The target is a ParE-like toxin domain-containing protein of a type II bacterial toxin-antitoxin system, from Candidatus Kuenenbacteria.

Target sequence: MYEIKFRKSVKKDFKRLDSGAREMIVGEILPALSLNPRQGEKFRTKKISLWKFGFSFNGVEYRIIYDIYEQELVILVIMIGSRENFYRKLNLRLR

Starting nanobody, numbered sequentially along the chain: EVQLVESGGGVVQPGGSLRLSCAASGFTISRYVMYWYRQAAGIERELIASIAVEGPPFYVDSVKGRFTISRDNSENTMYLQMNSLRAEDTGLYYCAARERRENFGSPGGPIDYWGQGTLVTVSS

Computed backbone of the complex, before any changes:
């Protein structure tokens, strides 16, 4: 079981979320990722490889971006948001 | 009829402890994600902790390390152990339940059931 950790910037992401999406993330999605982080899809940025997990809530598509530290059994959540402009926002976050 | 009934609230000094209970009737909590919310005067109700059907609990930063959420499916009850209480913890505490989704590709639903709230006052 992996420990879930968050970058400080994710606090703003949580505040911007619809309350139902937030509830789904913390109540179902993050616990499931803690049990099996490889449910997401690995992808590459210009700098590093990361993981993404997509889900839908009320017709809106959301994504969670995270990294997996296998030796420490840690998942570091880097960004959460809706799909719109997501990669632009992610590139800014990764600077 | 479905009910969630919170109890265990009260007045406590800073640094003190309280244990809240959320007893469910009319459904079994074993297939539900359970949540604790709190609402201070003049502020929106905020999620503070959740406990999944499976996997680790979640806590917001302001309570992590001080509060412990737990469930007892055989008693159909969820708990919140609150330690090292602070004045900012004062508020009305609600429990809530949402049925677990087996497939994350399905649309999420709203909270199915809400409790009435139990008041916690932390004052010197």
């Amino acid at each position: 079981m992996y420990e879930i950790k968050f970058r400080k910037s994710v606090k703003k992401d949580f505040k911007r979320l619809d309350s139902g999406a937030r509830e789904m993330i913390v109540g179902e999605i993050l616990p499931a990722l803690s049990l099996n982080p490889r449910q997401g899809e690995k992808f590459r940025t210009k700098k590093i490889s990361l993981w993404k997990f997509g889900f839908s809530f009320n017709g809106v598509e959301y994504r969670i971006i995270y990294d997996i530290y296998e030796q420490e059994l840690v998942i570091l959540v880097i960004m959460i948001g809706s799909r719109e402009n997501f990669y632009r926002k992610l590139n800014l976050r990764l600077r | 009829e479905v009910q969630l009934v919170e109890s265990g609230g009260g007045v406590v000094q800073p640094g003190g402890s309280l244990r809240l209970s959320c007893a469910a009737s009319g459904f079994t909590i074993s297939r539900y994600v359970m949540y604790w919310y709190r609402q201070a005067a003049g502020i929106e109700r905020e999620l503070i902790a959740s406990i999944a059907v499976e996997g680790p609990p979640f806590y917001v930063d302001s309570v992590k390390g001080r509060f412990t959420i737990s469930r007892d499916n055989s008693e159909n009850t969820m708990y919140l152990q609150m330690n090292s209480l602070r004045a900012e913890d004062t508020g009305l505490y609600y429990c809530a339940a949402r049925e677990r989704r087996e497939n994350f590709g399905s649309p999420g639903g709203p909270i199915d059931y809400w409790g009435q709230g139990t008041l916690v006052t932390v004052s010197s």

All structures and outcomes described here are computed predictions, plausible but unverified by measurement.

The first trial pairs Gly105Arg with Pro107Ser in the binder's CDR3, and the predicted call is better. Gly105 has no steady contact, whereas arginine grazes target Ser56. At 107, a faint contact shifts from target Ser56 to Asn58. Such light touches explain little, although replacing glycine and proline may change the loop's preferred shape. Both replacements enter the incumbent, the best design so far.

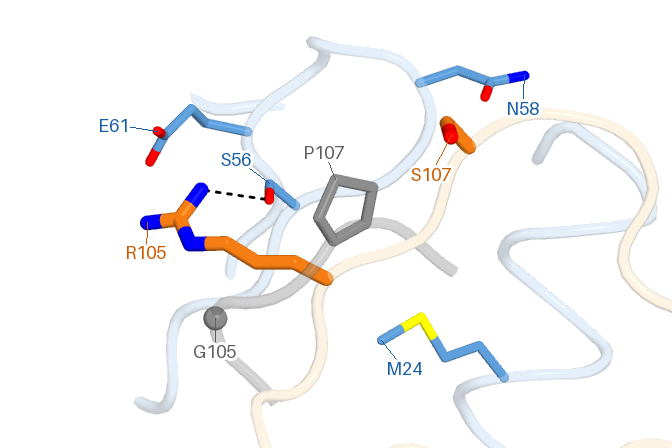
Gly105Arg and Pro107Ser, with old side chains in gray, new ones in orange, and target Met24, Ser56, Asn58 and Glu61 in blue. Each close-up shows one of several predicted models, with close polar atoms joined by dashes; the text follows the consensus of the predictions, so the two can differ.

Arg105Asn is a probable wash against this target. Asparagine forms a hydrogen bond to target Ser56, which arginine only brushes. A new hydrogen bond may merely repay the cost of taking both partners out of water. The incumbent keeps Arg105.

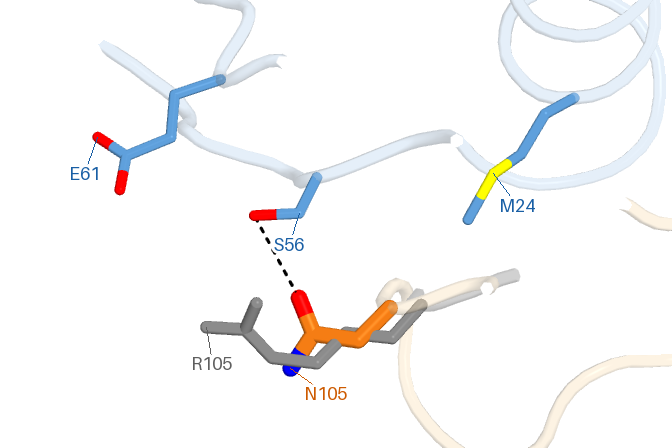
Arg105Asn beside target Met24, Ser56 and Glu61.

Arg100His, within CDR3, is predicted to have a neutral influence on binding. Histidine turns a marginal contact with target Glu28 into a hydrogen bond, and binder Ser106 gains a backbone-to-backbone bond with target Ser56. The added bonds bring no evident benefit, so Arg100 stays.

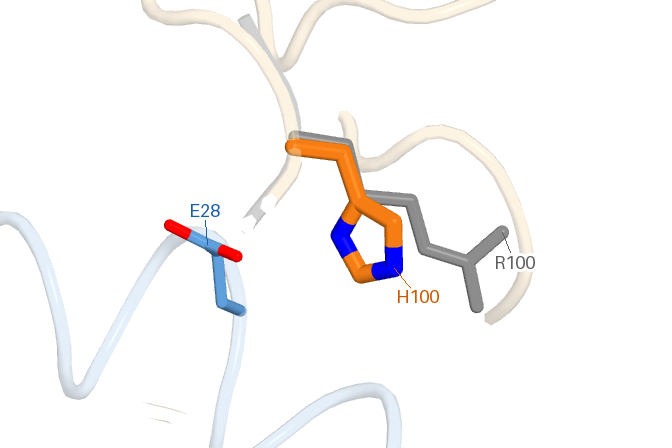
Arg100His beside target Glu28.

For Ser106Gly, also in CDR3, the computed call is no difference. Serine lightly touches target Ser56, while glycine bonds through its backbone to that of target Asn58. The serine side chain seems dispensable, but the incumbent is unchanged.

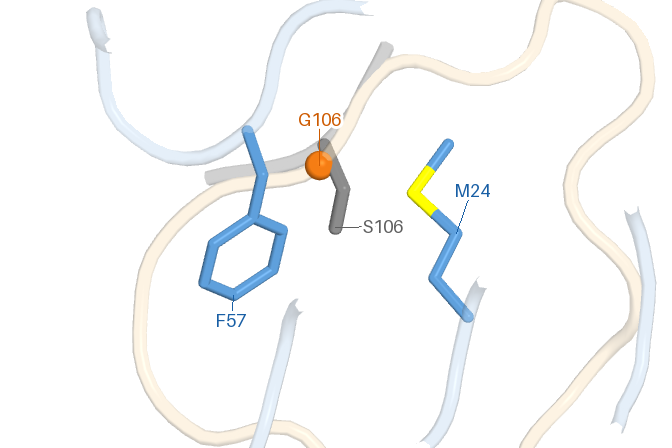
Ser106Gly with target Met24 and Phe57.

Ser50Asn, in CDR2, is a probable impairment. In the incumbent, serine just reaches Val26 and Gly27 on a target helix. With asparagine, the binder cannot be placed reliably on the target, perhaps because the larger amide lacks room so near the helix. Ser50 remains.

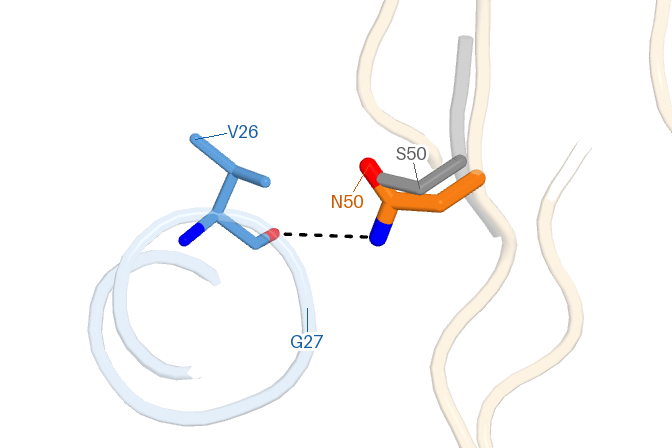
Ser50Asn beside target Val26 and Gly27.

Phe58Gly in CDR2, together with Ser106Met in CDR3, is expected to disfavor binding strongly. Phe58 rests against target Phe6 and Val26, and Ser106 skims target Ser56. The variant has no dependable bound arrangement. Losing an aromatic ring from a hydrophobic patch is a plausible cause, but methionine may contribute too. Neither replacement is kept.

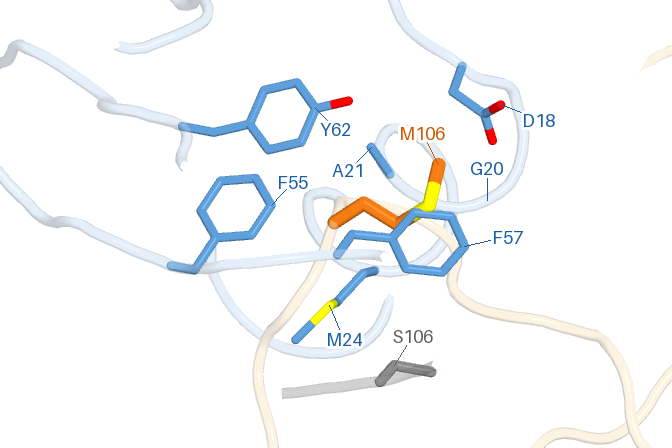
Ser106Met overlaid on the earlier pose, with target residues including Met24, Phe55 and Phe57.

For Gly108Leu in CDR3, the predicted call is far worse. Glycine lies at the fringe of target Phe57 and Asn58, and with leucine the docking becomes uncertain. The loop may need glycine's small size or its unusual backbone angles, so even a residue with little contact can matter. Gly108 stays.

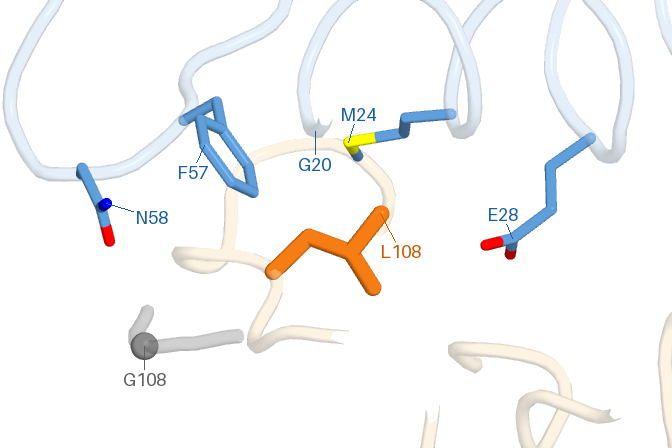
Gly108Leu overlaid on the earlier pose, with target residues including Met24, Phe57 and Asn58.

Tyr35Phe in CDR1, combined with Arg105Gln in CDR3, probably impairs binding to the target. Tyr35 hydrogen-bonds to the backbone of target Glu23 and lies against Glu23 and Gly27. Phenylalanine, lacking the hydroxyl, keeps only the packing with Glu23. Glutamine grazes target Ser56 much as arginine does. Suspicion falls on the missing hydroxyl, though the trial does not separate the replacements, and both are dropped.

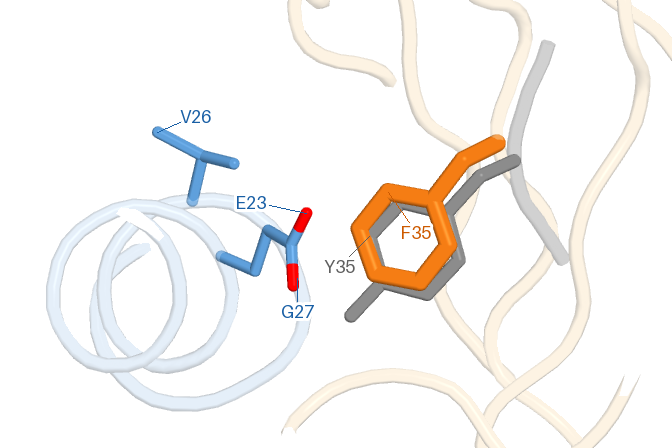
Tyr35Phe beside target Glu23, Val26 and Gly27.

Ala52Trp in CDR2 and Phe104Asn in CDR3 together strongly disfavor binding in the model. Ala52 sits against target Pro31, while Phe104 covers a largely nonpolar patch of target Met24, Glu28, Ile29, Ala32 and Phe53. No convincing complex emerges for the variant. Tryptophan could crowd the proline, asparagine could be too polar for the patch, or both. The incumbent stands.

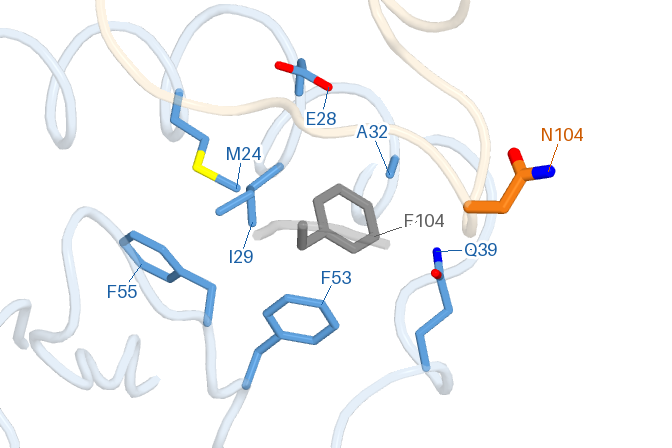
Phe104Asn overlaid on the earlier pose, with target residues including Ile29, Ala32 and Phe53.

For Arg98Phe with Ile111Tyr, both in CDR3, the computed call is far worse. Arg98 leans on target Glu28 and forms a salt bridge with it, and Ile111 packs against target Glu23. The variant's placement is unresolved. Phenylalanine cannot supply the charge, and tyrosine may be too bulky, but their shares in the loss are unknown. Neither is carried forward.

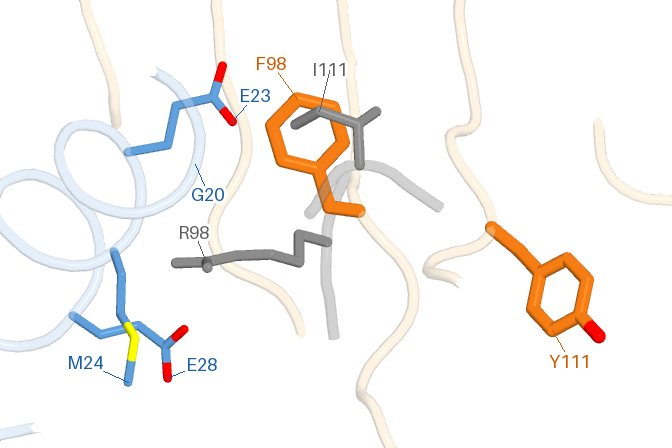
Arg98Phe and Ile111Tyr overlaid on the earlier pose, with target Gly20, Glu23, Met24 and Glu28.

Ser107Phe in CDR3 is a probable impairment against this target. Where serine only brushes target Asn58, phenylalanine lies against target Met24 and Phe57, and the backbones of binder residues 105 and 107 both bond to that of target Ser56. Meanwhile, binder Arg98 loses its packing against target Glu28. The contacts look richer overall and do not readily explain the result. Ser107 is retained.

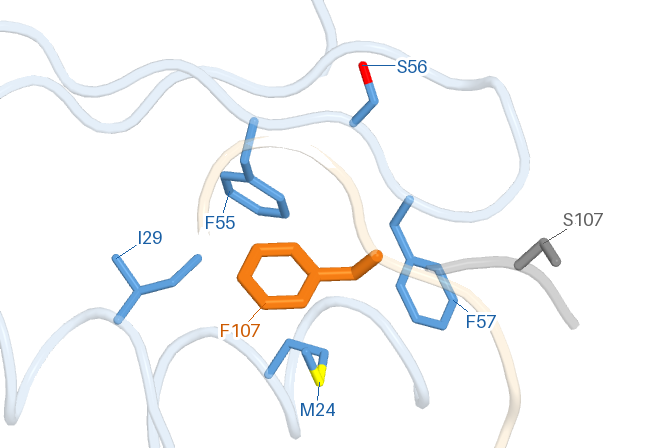
Ser107Phe with target Met24, Ile29, Phe55, Ser56 and Phe57.

Ile111Arg, within CDR3, is predicted to disfavor binding. Isoleucine rests on target Glu23, so a positive charge might seem attractive, yet arginine leaves the binder without a reliable placement. The position may need a compact nonpolar group against the glutamate's carbon chain. Ile111 stays.

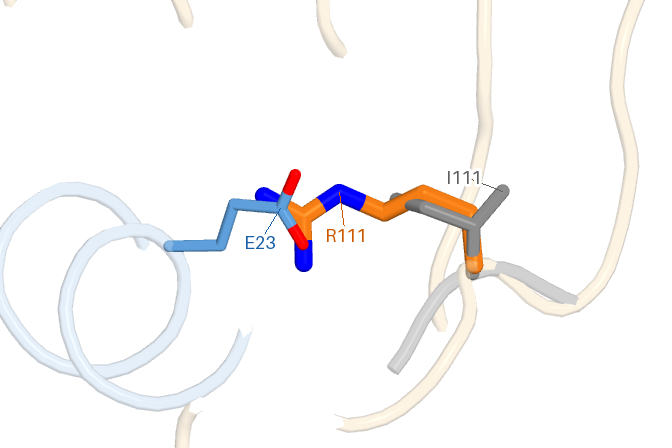
Ile111Arg overlaid on the earlier pose, beside target Glu23.

For Phe104Leu in CDR3, the predicted call is better. Leucine retains contact with target Glu28 and Phe53 but gives up Met24, Ile29 and Ala32, and binder Arg98 loses its packing against Glu28. However, binder Arg105 now lies against target Phe53 and hydrogen-bonds to the backbones of target Gln39 and Gly54. A smaller hydrophobic side chain may let its neighbor settle against the target. Leu104 joins the incumbent.

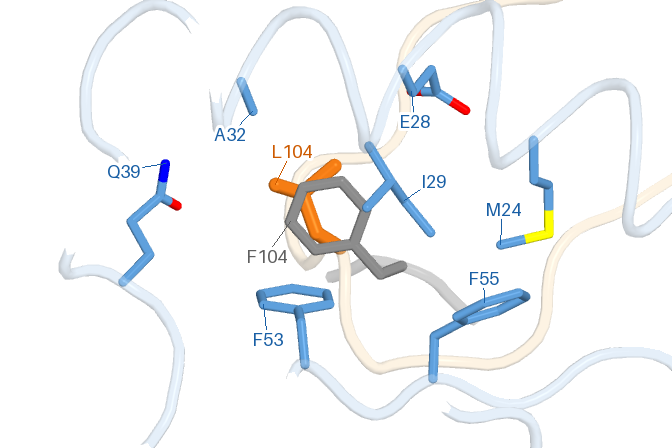
Phe104Leu among target residues including Glu28, Ile29, Ala32, Gln39 and Phe53.

Arg100Asp in CDR3 is probably a severe impairment. Arginine makes only glancing contact with target Glu28, but with aspartate no trustworthy complex is obtained. Since histidine is tolerated here in an earlier incumbent, arginine itself seems inessential, and repulsion between aspartate and Glu28 is the likelier explanation. Arg100 remains.

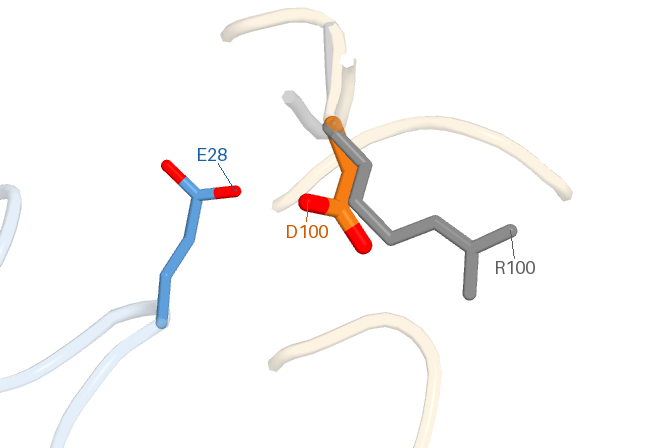
Arg100Asp overlaid on the earlier pose, beside target Glu28.

Arg101Ser, within CDR3, is expected to favor binding strongly. Arginine bonds to target Glu28 only through its backbone. Serine preserves that bond, adds one from its hydroxyl, and nestles against target Met24. Binder Arg98 loses contact with Met24 as binder Ser107 gains it, and Ser107 exchanges its previous hydrogen bonds with target Ser56 and Asn58 for backbone-to-backbone ones. The short side chain may allow a closer fit along both helix and strand. Ser101 enters the incumbent.

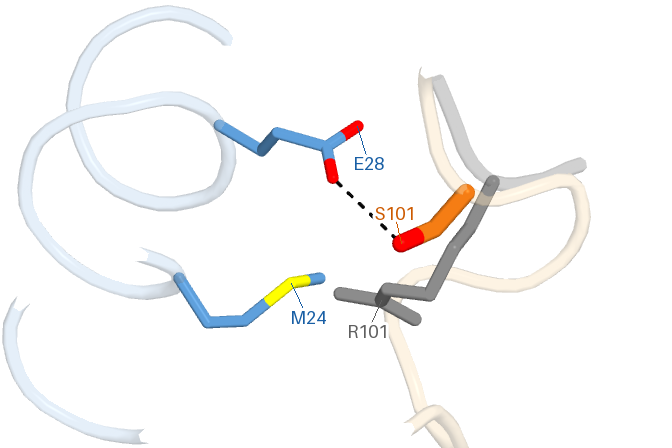
Arg101Ser beside target Met24 and Glu28.

For Arg98Gln with Ser106Phe, both in CDR3, the computed call is far worse. The incumbent has the salt bridge from Arg98 to target Glu28 and a light touch from Ser106 to target Ser56, while the variant cannot be docked with confidence. Lost charge at 98 and added bulk at 106 both echo earlier losing pairs, but neither is tested alone. Both replacements are set aside.

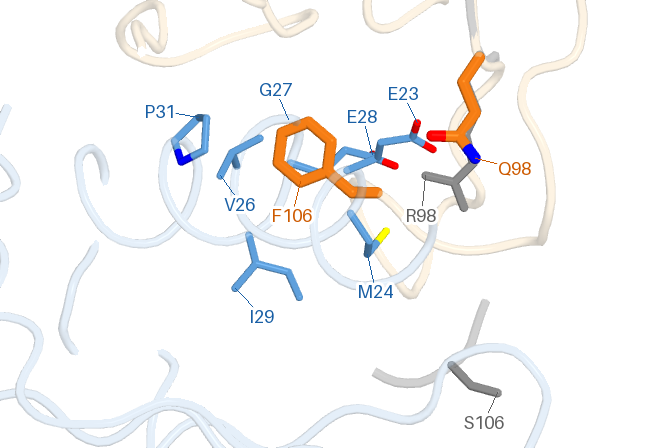
Arg98Gln and Ser106Phe overlaid on the earlier pose, with target residues including Glu23, Met24 and Glu28.

The best design overall carries Arg101Ser, Phe104Leu, Gly105Arg and Pro107Ser, and is predicted to be far better than the start.

Final sequence: EVQLVESGGGVVQPGGSLRLSCAASGFTISRYVMYWYRQAAGIERELIASIAVEGPPFYVDSVKGRFTISRDNSENTMYLQMNSLRAEDTGLYYCAARERSENLRSSGGPIDYWGQGTLVTVSS

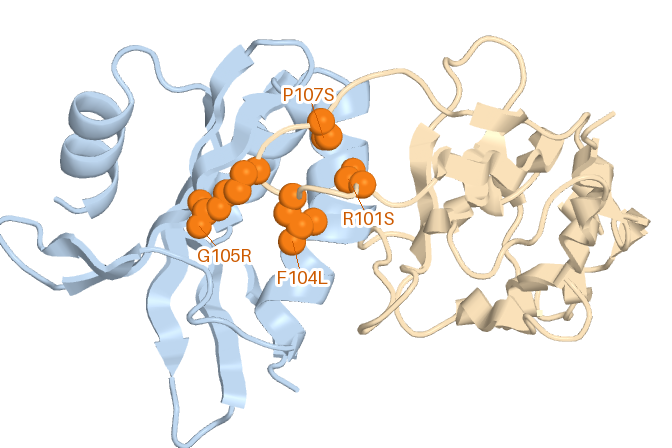
The final complex, with the target in pale blue, the binder in pale orange, and side chains that differ from the start as orange spheres.

The predictions favor a binder that covers the target's helical surface from Glu23 to Ser34 while laying CDR3 along the nearby strand. Target Glu28 is met by a positive charge at binder position 98 and a small hydrogen-bonding side chain at 101. Target Glu23 takes hydrogen bonds from binder Tyr35 and framework Tyr37, with nonpolar support from Ile111. The binder's Val33, Ala52, Pro56 and aromatic Phe58 provide further packing, though none is varied alone. Toward the strand, the favored binder has leucine at 104, arginine at 105 reaching target Phe53 and nearby backbone, and serine at 107 pairing its backbone with target Ser56 and Asn58.

The predictions argue against a negative charge at binder position 100, arginine at 111, and the larger side chains tried at 50, 107 and 108. Less directly, paired replacements caution against removing the hydroxyl at 35, the ring at 58, the charge at 98 or the hydrophobic character at 104, and against adding bulk at 52 or 106. Extra contacts alone do not ensure a predicted gain, and the favored side chains appear to be those that let the rest of CDR3 fit the target.